The starting design is a 125-residue nanobody directed at a bacterial cold-shock domain (CSD) protein. It lies against the target's strands and adjoining loops, making contact mostly through its CDR3 loop.

Target sequence: MKGTVELFNEAKGFGFIKPDEGEKHLIVQRGNIIAPSHSLIEGQRVEFEIIQGEKGLEAVKVNIL

Starting nanobody: DVQLVESGGGLVNPGGSLRLSCAASGRTSIIYYMGWFRQAPGKEREFVVAIGRDGSTQDAVSLEGRFTISRDNAKNTVYLQINSLRPEDTAVYYCASDLSSDPGYAVRIEYYVYWGQGTLVTVSS

Co-folded model of the target and the binder:
Amino acid sequence: MKGTVELFNEAKGFGFIKPDEGEKHLIVQRGNIIAPSHSLIEGQRVEFEIIQGEKGLEAVKVNIL
Amino acid sequence: DVQLVESGGGLVNPGGSLRLSCAASGRTSIIYYMGWFRQAPGKEREFVVAIGRDGSTQDAVSLEGRFTISRDNAKNTVYLQINSLRPEDTAVYYCASDLSSDPGYAVRIEYYVYWGQGTLVTVSS
Repeated sequence: MKGTVELFNEAKGFGFIKPDEGEKHLIVQRGNIIAPSHSLIEGQRVEFEIIQGEKGLEAVKVNIL
Repeated sequence: DVQLVESGGGLVNPGGSLRLSCAASGRTSIIYYMGWFRQAPGKEREFVVAIGRDGSTQDAVSLEGRFTISRDNAKNTVYLQINSLRPEDTAVYYCASDLSSDPGYAVRIEYYVYWGQGTLVTVSS
């Protein structure tokens, strides 16, 4: 699945992705970012998988395109 | 980005009521949940209530339904109605916003990214 990074909070180690399909923003944790920096920048195009976590949906295996 | 401004704090008598407001401006279209938190002197900031874009609400169970949140979408403003005020409700009340649409994140302080400056509510003893 593909989407766009809405924001990434470096201090807290998480961010939000807006998927190309659907309305819901997805949380991405730093540990689920494959890129060497383990960080994202607003506006980056990404690919990812969705899982159902305990708190809600999360993006995992996040790759920068 | 997003700016949040609280208002409506003040001194009230026990048993009284107060209505707080939080006006959002900027990139408000990315916000899904608007929430209220409070911090009493010497205590950690705690969750009070939140309201989602769809109008659904999440309440802290310990507050016994005395706190009601509502939303005016045309004004990008949420309101906190506080009834049956007690001295232990004395705190700084903060408005905050969250981008996630999942209730599991909406009750957790760590996922709120934009914060207001706070408004003080004092309940006389």

Residues are numbered sequentially along each chain, without an antibody numbering scheme. All structures and outcomes come from computational prediction, and none has been confirmed by experiment.

In CDR3, Leu99 rests on the target's Leu7 and Phe16, and Ser101 on its Lys24. Asp102 hydrogen bonds to the backbone of the target's Leu57, while Tyr105, Arg108 and Tyr111 gather around its Lys55. From CDR1, Arg27 forms salt bridges with the target's Glu6 and Glu42. Each mutant is made from, and compared with, the best design so far, called the working design. All mutations are in the nanobody's CDR3.

The first mutation is tyrosine 105 to aspartate. The tyrosine lies against the target's Ile27, Lys55 and Gly56 and hydrogen bonds to its Glu58. This mutant is predicted to bind far less well than the working design, and no reliable binding arrangement emerges. Aspartate probably covers too little surface, and it would bring negative charge toward Glu58.

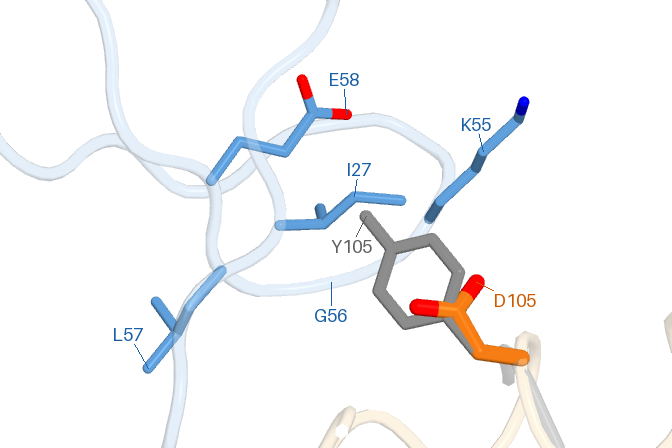
Tyrosine 105 to aspartate, with the old side chain in gray, the new one in orange and the target's Ile27, Lys55, Gly56, Leu57 and Glu58 in blue. Throughout, dashed lines are the polar contacts of just the one model drawn; the text follows the consensus of the predictions, so the two can differ.

The same tyrosine 105, spanning the target's Ile27 and Glu58, is next changed to glutamine. Incorporating this mutation is expected to reduce affinity sharply, and the nanobody's placement is again uncertain. Glutamine is uncharged and can hydrogen bond, so the loss of the ring is the likelier common cause.

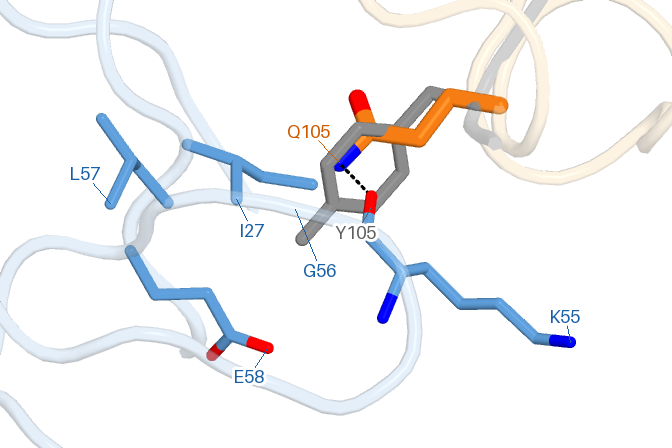
Tyrosine 105 to glutamine, beside the target's Ile27, Lys55 and Glu58.

Tyrosine 111 to tryptophan enlarges a ring that touches the target's Phe14, Ile27 and Lys55. The mutation leaves predicted binding about where it was and is not kept. Trp111 retains those contacts and reaches the target's Gln29, while the nanobody's Tyr114 meets the target's Leu7. The site appears to accept a larger aromatic without rewarding it.

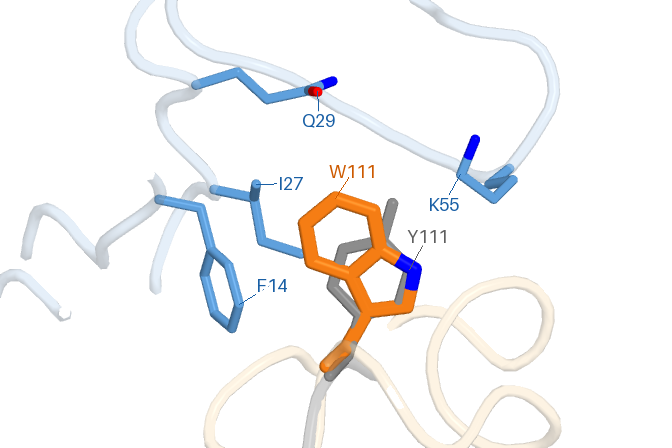
Tyrosine 111 to tryptophan, with the target's Phe14, Ile27, Gln29 and Lys55.

Glycine 104 to aspartate adds a charged side chain where the loop only grazes the target's Lys55. Following this mutation, the modelled complex is less stable, and its geometry cannot be assigned with confidence. Although a lysine is nearby, the loop may need glycine's small size or backbone freedom here.

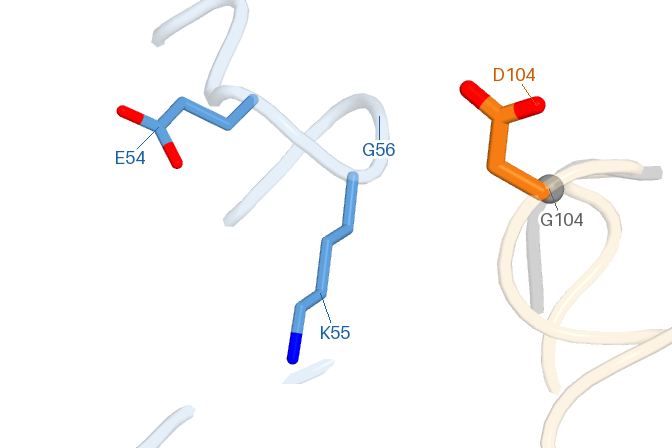
Glycine 104 to aspartate, near the target's Glu54, Lys55 and Gly56.

Arginine 108 to aspartate reverses the charge of a residue that lies against the target's Lys55, positive beside positive. For this mutant, predicted binding is higher, and it becomes the working design. Asp108 forms a salt bridge with Lys55, and the nanobody's Glu110 gains one with the target's Lys12. Turning repulsion into attraction is the likely source of the improvement.

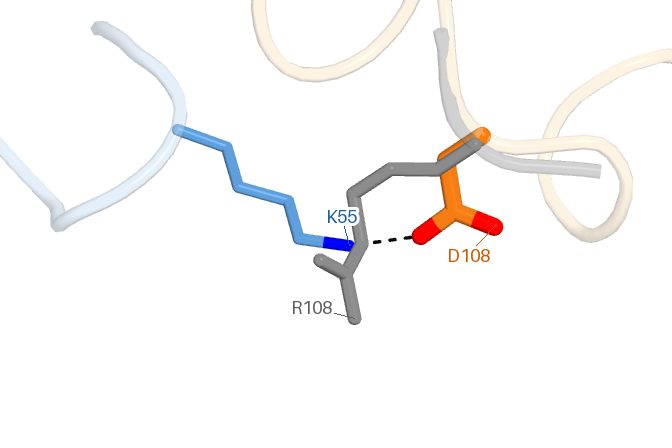
Arginine 108 to aspartate, next to the target's Lys55.

Valine 113 to glycine removes a side chain that sits on the target's Leu7 and Phe16. The mutant falls far short of the working design in predicted binding, with no dependable model of the complex. Glycine presumably leaves this hydrophobic patch uncovered and may also loosen the end of CDR3.

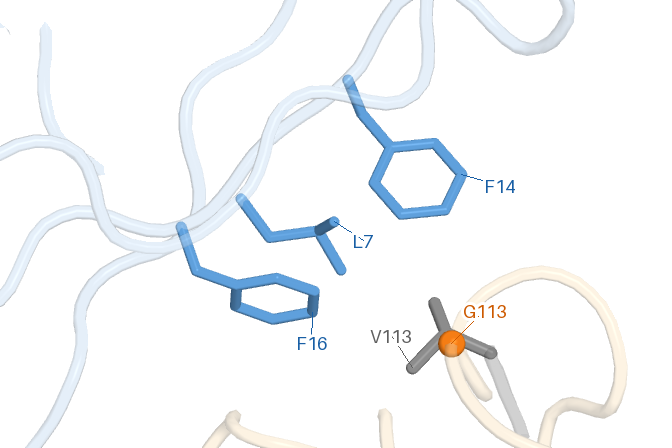
Valine 113 to glycine, with the target's Leu7, Phe14 and Phe16.

Tyrosine 111 to leucine replaces a ring that, in the working design, contacts the target's Phe14 and Ile27 and hydrogen bonds to its Gln29. Incorporating leucine is predicted to reduce affinity. Leu111 still touches Phe14 and Ile27, but the hydrogen bond is gone. Since tryptophan was tolerated earlier, the site probably prefers a broad aromatic face with a polar edge over hydrophobicity alone.

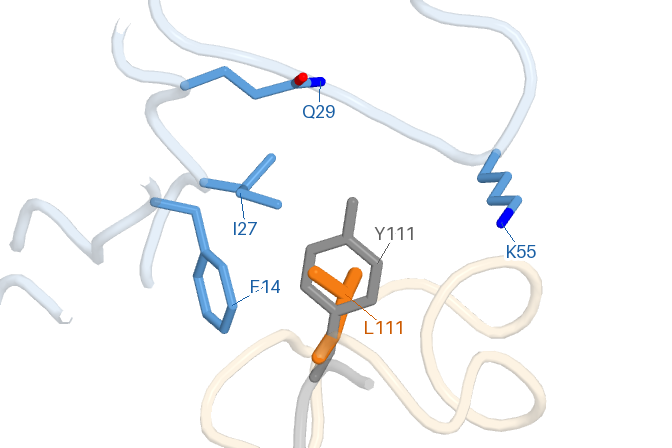
Tyrosine 111 to leucine, with the target's Phe14, Ile27 and Gln29.

Glycine 104 to serine puts a small polar group at the glancing contact with the target's Lys55. This mutation impairs predicted binding. Ser104 lies against Lys55 and hydrogen bonds to its backbone, and the nanobody's Tyr111 also reaches that lysine. However, Asp102 loses its hydrogen bond to the backbone of the target's Leu57. Together with the aspartate result, this suggests that a side chain at 104 disturbs the loop enough to outweigh any local gain.

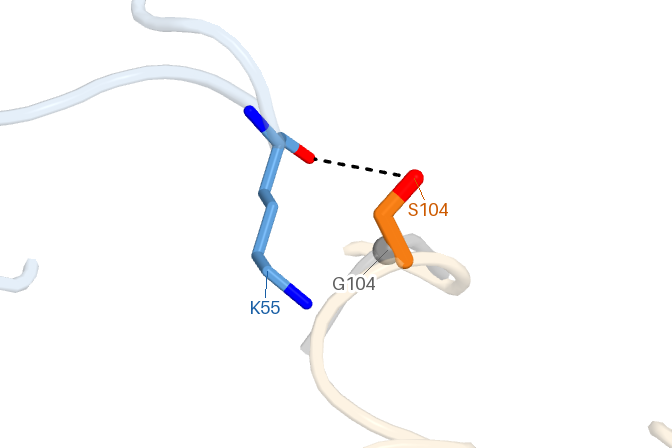
Glycine 104 to serine, beside the target's Lys55.

Tyrosine 111 to arginine places a long, charged side chain where the ring meets the target's Phe14, Ile27 and Gln29. The resulting complex is computed to be less stable, and the nanobody has no well-defined position. Arginine can donate hydrogen bonds, but it is probably a poor substitute for an aromatic ring on this largely nonpolar surface.

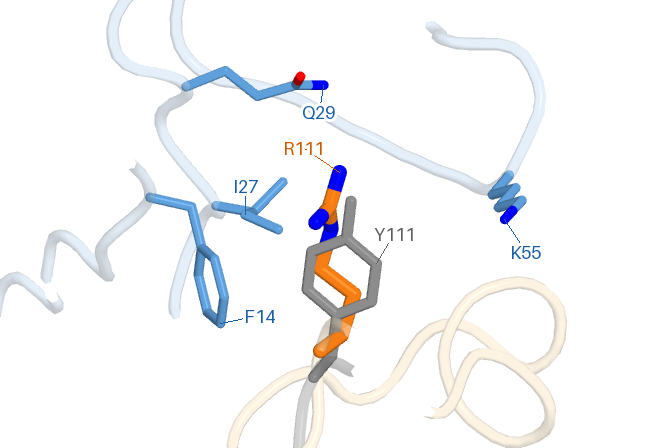
Tyrosine 111 to arginine, with the target's Phe14, Ile27, Gln29 and Lys55.

Glutamate 110 to tryptophan exchanges the residue that forms a salt bridge with the target's Lys12 for a large aromatic. For this mutant, predicted binding is much higher, and it becomes the working design, carrying Asp108 with it. Trp110 lies against the target's Lys12 and Phe14 and makes a backbone hydrogen bond with Lys12. The nanobody's Leu99 also gains a backbone hydrogen bond with the target's His25. Covering the phenylalanine and the lysine's hydrocarbon stem is probably worth more than a surface salt bridge, which must compete with water.

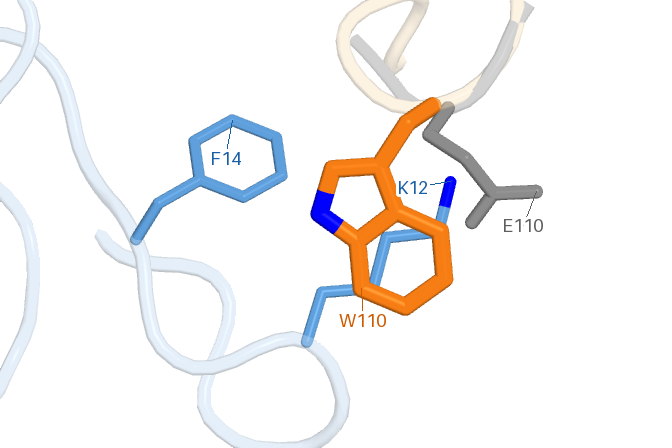
Glutamate 110 to tryptophan, with the target's Lys12 and Phe14.

Tyrosine 105 to aspartate is now tested in this new background, where the tyrosine still contacts the target's Ile27, Lys55, Gly56 and Glu58. The mutant is predicted to bind far more weakly than the working design and yields no trustworthy arrangement. The gains at 108 and 110 apparently cannot make up for losing this ring.

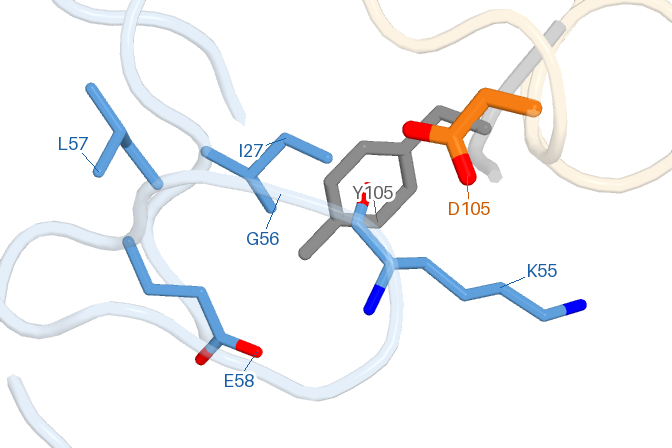
Tyrosine 105 to aspartate in the Asp108 and Trp110 background, near the target's Ile27, Lys55 and Glu58.

Tyrosine 105 to tryptophan offers a larger ring in place of the one that covers the target's Ile27 and bonds to its Glu58. Incorporating it is expected to lower affinity, though less severely than aspartate or glutamine. Trp105 touches Ile27, Lys55 and Glu58 but loses the hydrogen bond and the Gly56 contact. Elsewhere, the nanobody's Ser100 meets the target's Phe16, and Gly104 forms a backbone hydrogen bond with its Lys55. An aromatic ring seems to do part of the job, with tyrosine's shape and hydroxyl supplying the rest.

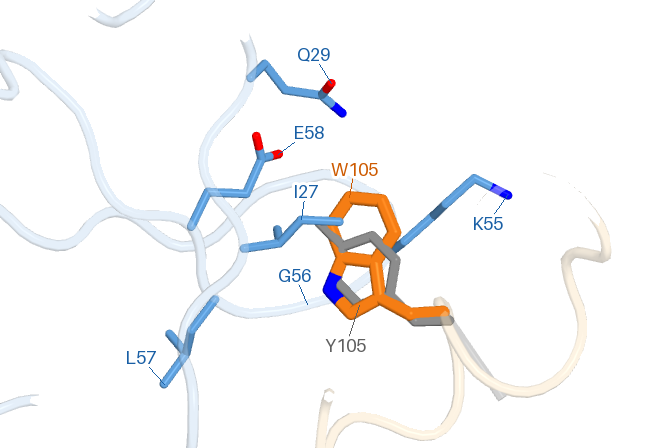
Tyrosine 105 to tryptophan, with the target's Ile27, Lys55, Gly56 and Glu58.

Leucine 99 to proline alters a residue that rests on the target's Glu6 and Phe16 and makes a backbone hydrogen bond with its His25. The mutation weakens predicted binding. Pro99 keeps the Phe16 and His25 interactions but no longer reaches Glu6. The nanobody's Ser100 picks up Phe16, and its Arg27 and Ser101 gain hydrogen bonds to the target's backbone at Glu6 and His25, respectively. The contacts alone do not explain the decline, although proline's shorter reach and rigid backbone may contribute.

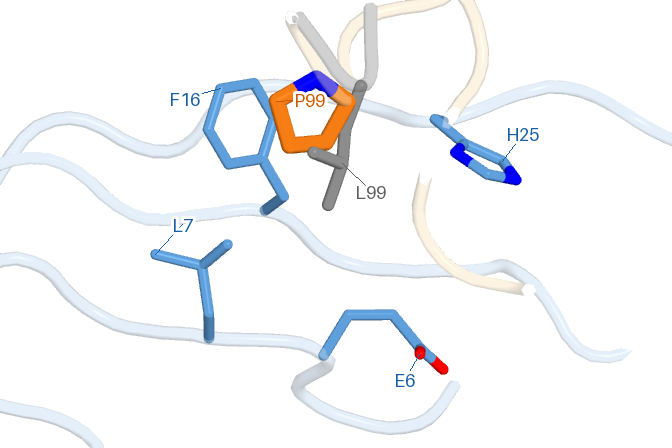
Leucine 99 to proline, with the target's Glu6, Leu7, Phe16 and His25.

Tyrosine 105 to leucine puts an aliphatic side chain into the site formed by the target's Ile27, Lys55, Gly56 and Glu58. Following this mutation, the modelled complex is far less stable. Leu105 touches only Lys55. The nanobody's Ser100 gains the target's Phe16, but Asp102 loses its hold on the target's Gly56 and Leu57, and Tyr111 its hydrogen bond to Gln29. These wider losses suggest that Tyr105 helps position the surrounding loop.

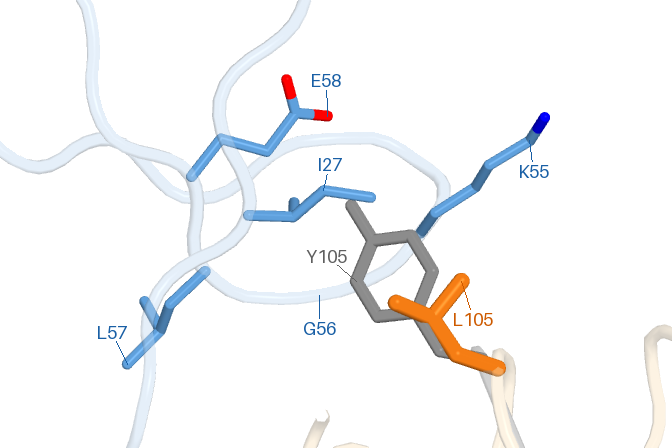
Tyrosine 105 to leucine, near the target's Ile27, Lys55, Gly56, Leu57 and Glu58.

Isoleucine 109 to methionine changes a residue that only brushes the target's Lys12. For this mutant, predicted binding is essentially steady, and the working design is retained. Met109 is just as peripheral, which probably explains why the exchange matters so little.

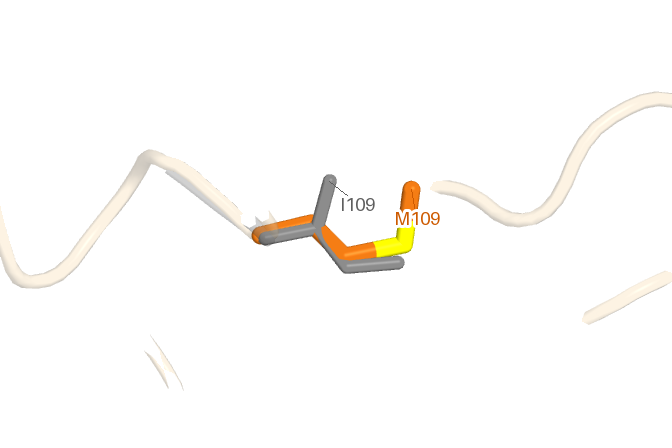
Isoleucine 109 to methionine, with no target residue close enough to be drawn.

Aspartate 98 to isoleucine replaces a charged residue in marginal contact with the target's Phe16. The mutant outperforms the working design in predicted binding and takes its place. Ile98 settles against Phe16, although the nanobody's Leu99 loses its backbone hydrogen bond with the target's His25. A branched hydrocarbon probably suits the aromatic surface better than a carboxylate, which is costly to shield from water.

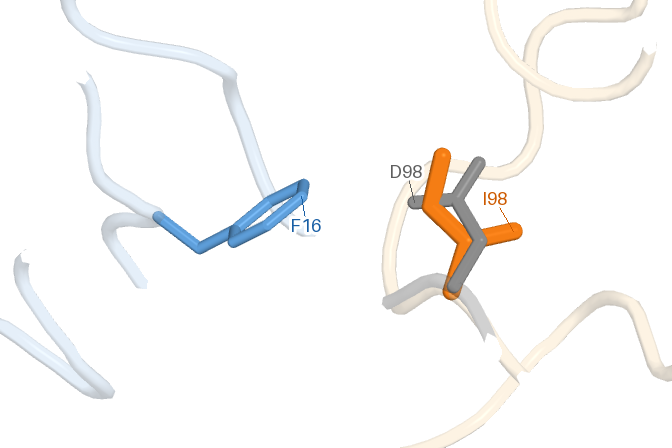
Aspartate 98 to isoleucine, beside the target's Phe16.

Valine 113 to tyrosine enlarges a side chain that now sits on the target's Leu7 and Phe14. Incorporating tyrosine is predicted to cause a large drop in affinity. Tyr113 keeps Leu7 but contacts the target's Asn9 instead of Phe14. With glycine also strongly disfavored, the position appears to need a compact hydrophobic side chain that fills the space without crowding it.

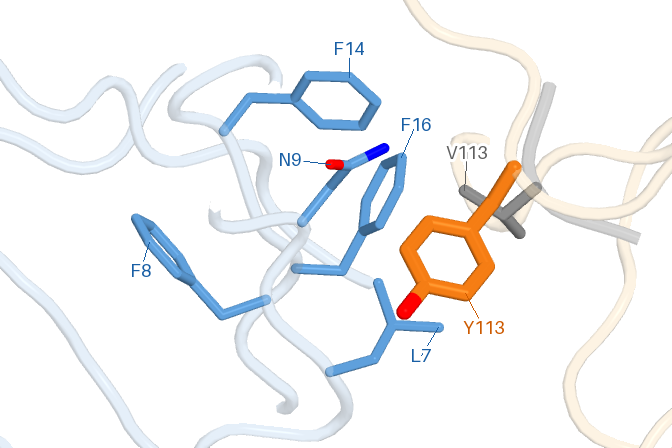
Valine 113 to tyrosine, with the target's Leu7, Asn9, Phe14 and Phe16.

The best design overall combines aspartate 98 to isoleucine, arginine 108 to aspartate and glutamate 110 to tryptophan. It is predicted to bind far better than the starting nanobody, and its interface is modelled with confidence.

Final nanobody: DVQLVESGGGLVNPGGSLRLSCAASGRTSIIYYMGWFRQAPGKEREFVVAIGRDGSTQDAVSLEGRFTISRDNAKNTVYLQINSLRPEDTAVYYCASILSSDPGYAVDIWYYVYWGQGTLVTVSS

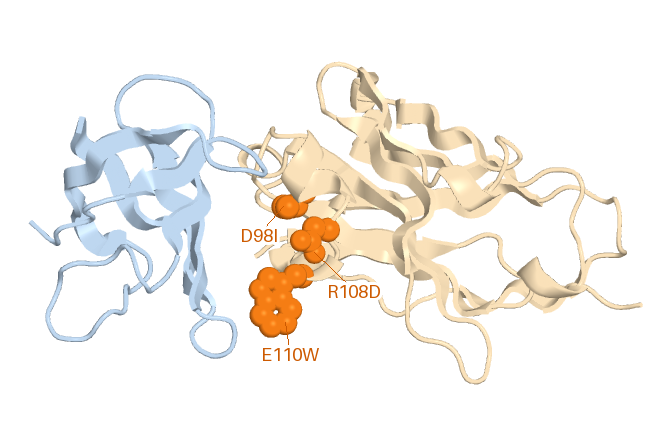
The final complex, with the target in pale blue, the nanobody in pale orange and the side chains that differ from the start as orange spheres.

The predictions favor a binder that covers the target's Leu7, Phe14, Phe16 and Ile27 with well-fitted nonpolar side chains. In this nanobody, that means isoleucine at 98 and leucine at 99 over Phe16, a compact valine at 113 on Leu7 and Phe14, and tryptophan at 110 across Lys12 and Phe14. Position 111 needs an aromatic ring, either tyrosine or, as tested in the starting design, tryptophan. Position 105 is more selective, and only tyrosine, covering the target's Ile27 while bonding to its Glu58, serves fully among the residues tried. Around this core, the predictions favor aspartate at 108 opposite the target's Lys55 and glycine at 104, and the best design retains Asp102 against the target's backbone at Leu57 and Arg27 paired with its Glu6.

They disfavor positive charge at 108, non-aromatic residues at 105 or 111, a side chain at 104, proline at 99, and either an empty space or a bulky ring at 113. Added contacts alone are a poor guide, since several mutants gain hydrogen bonds yet lose predicted affinity.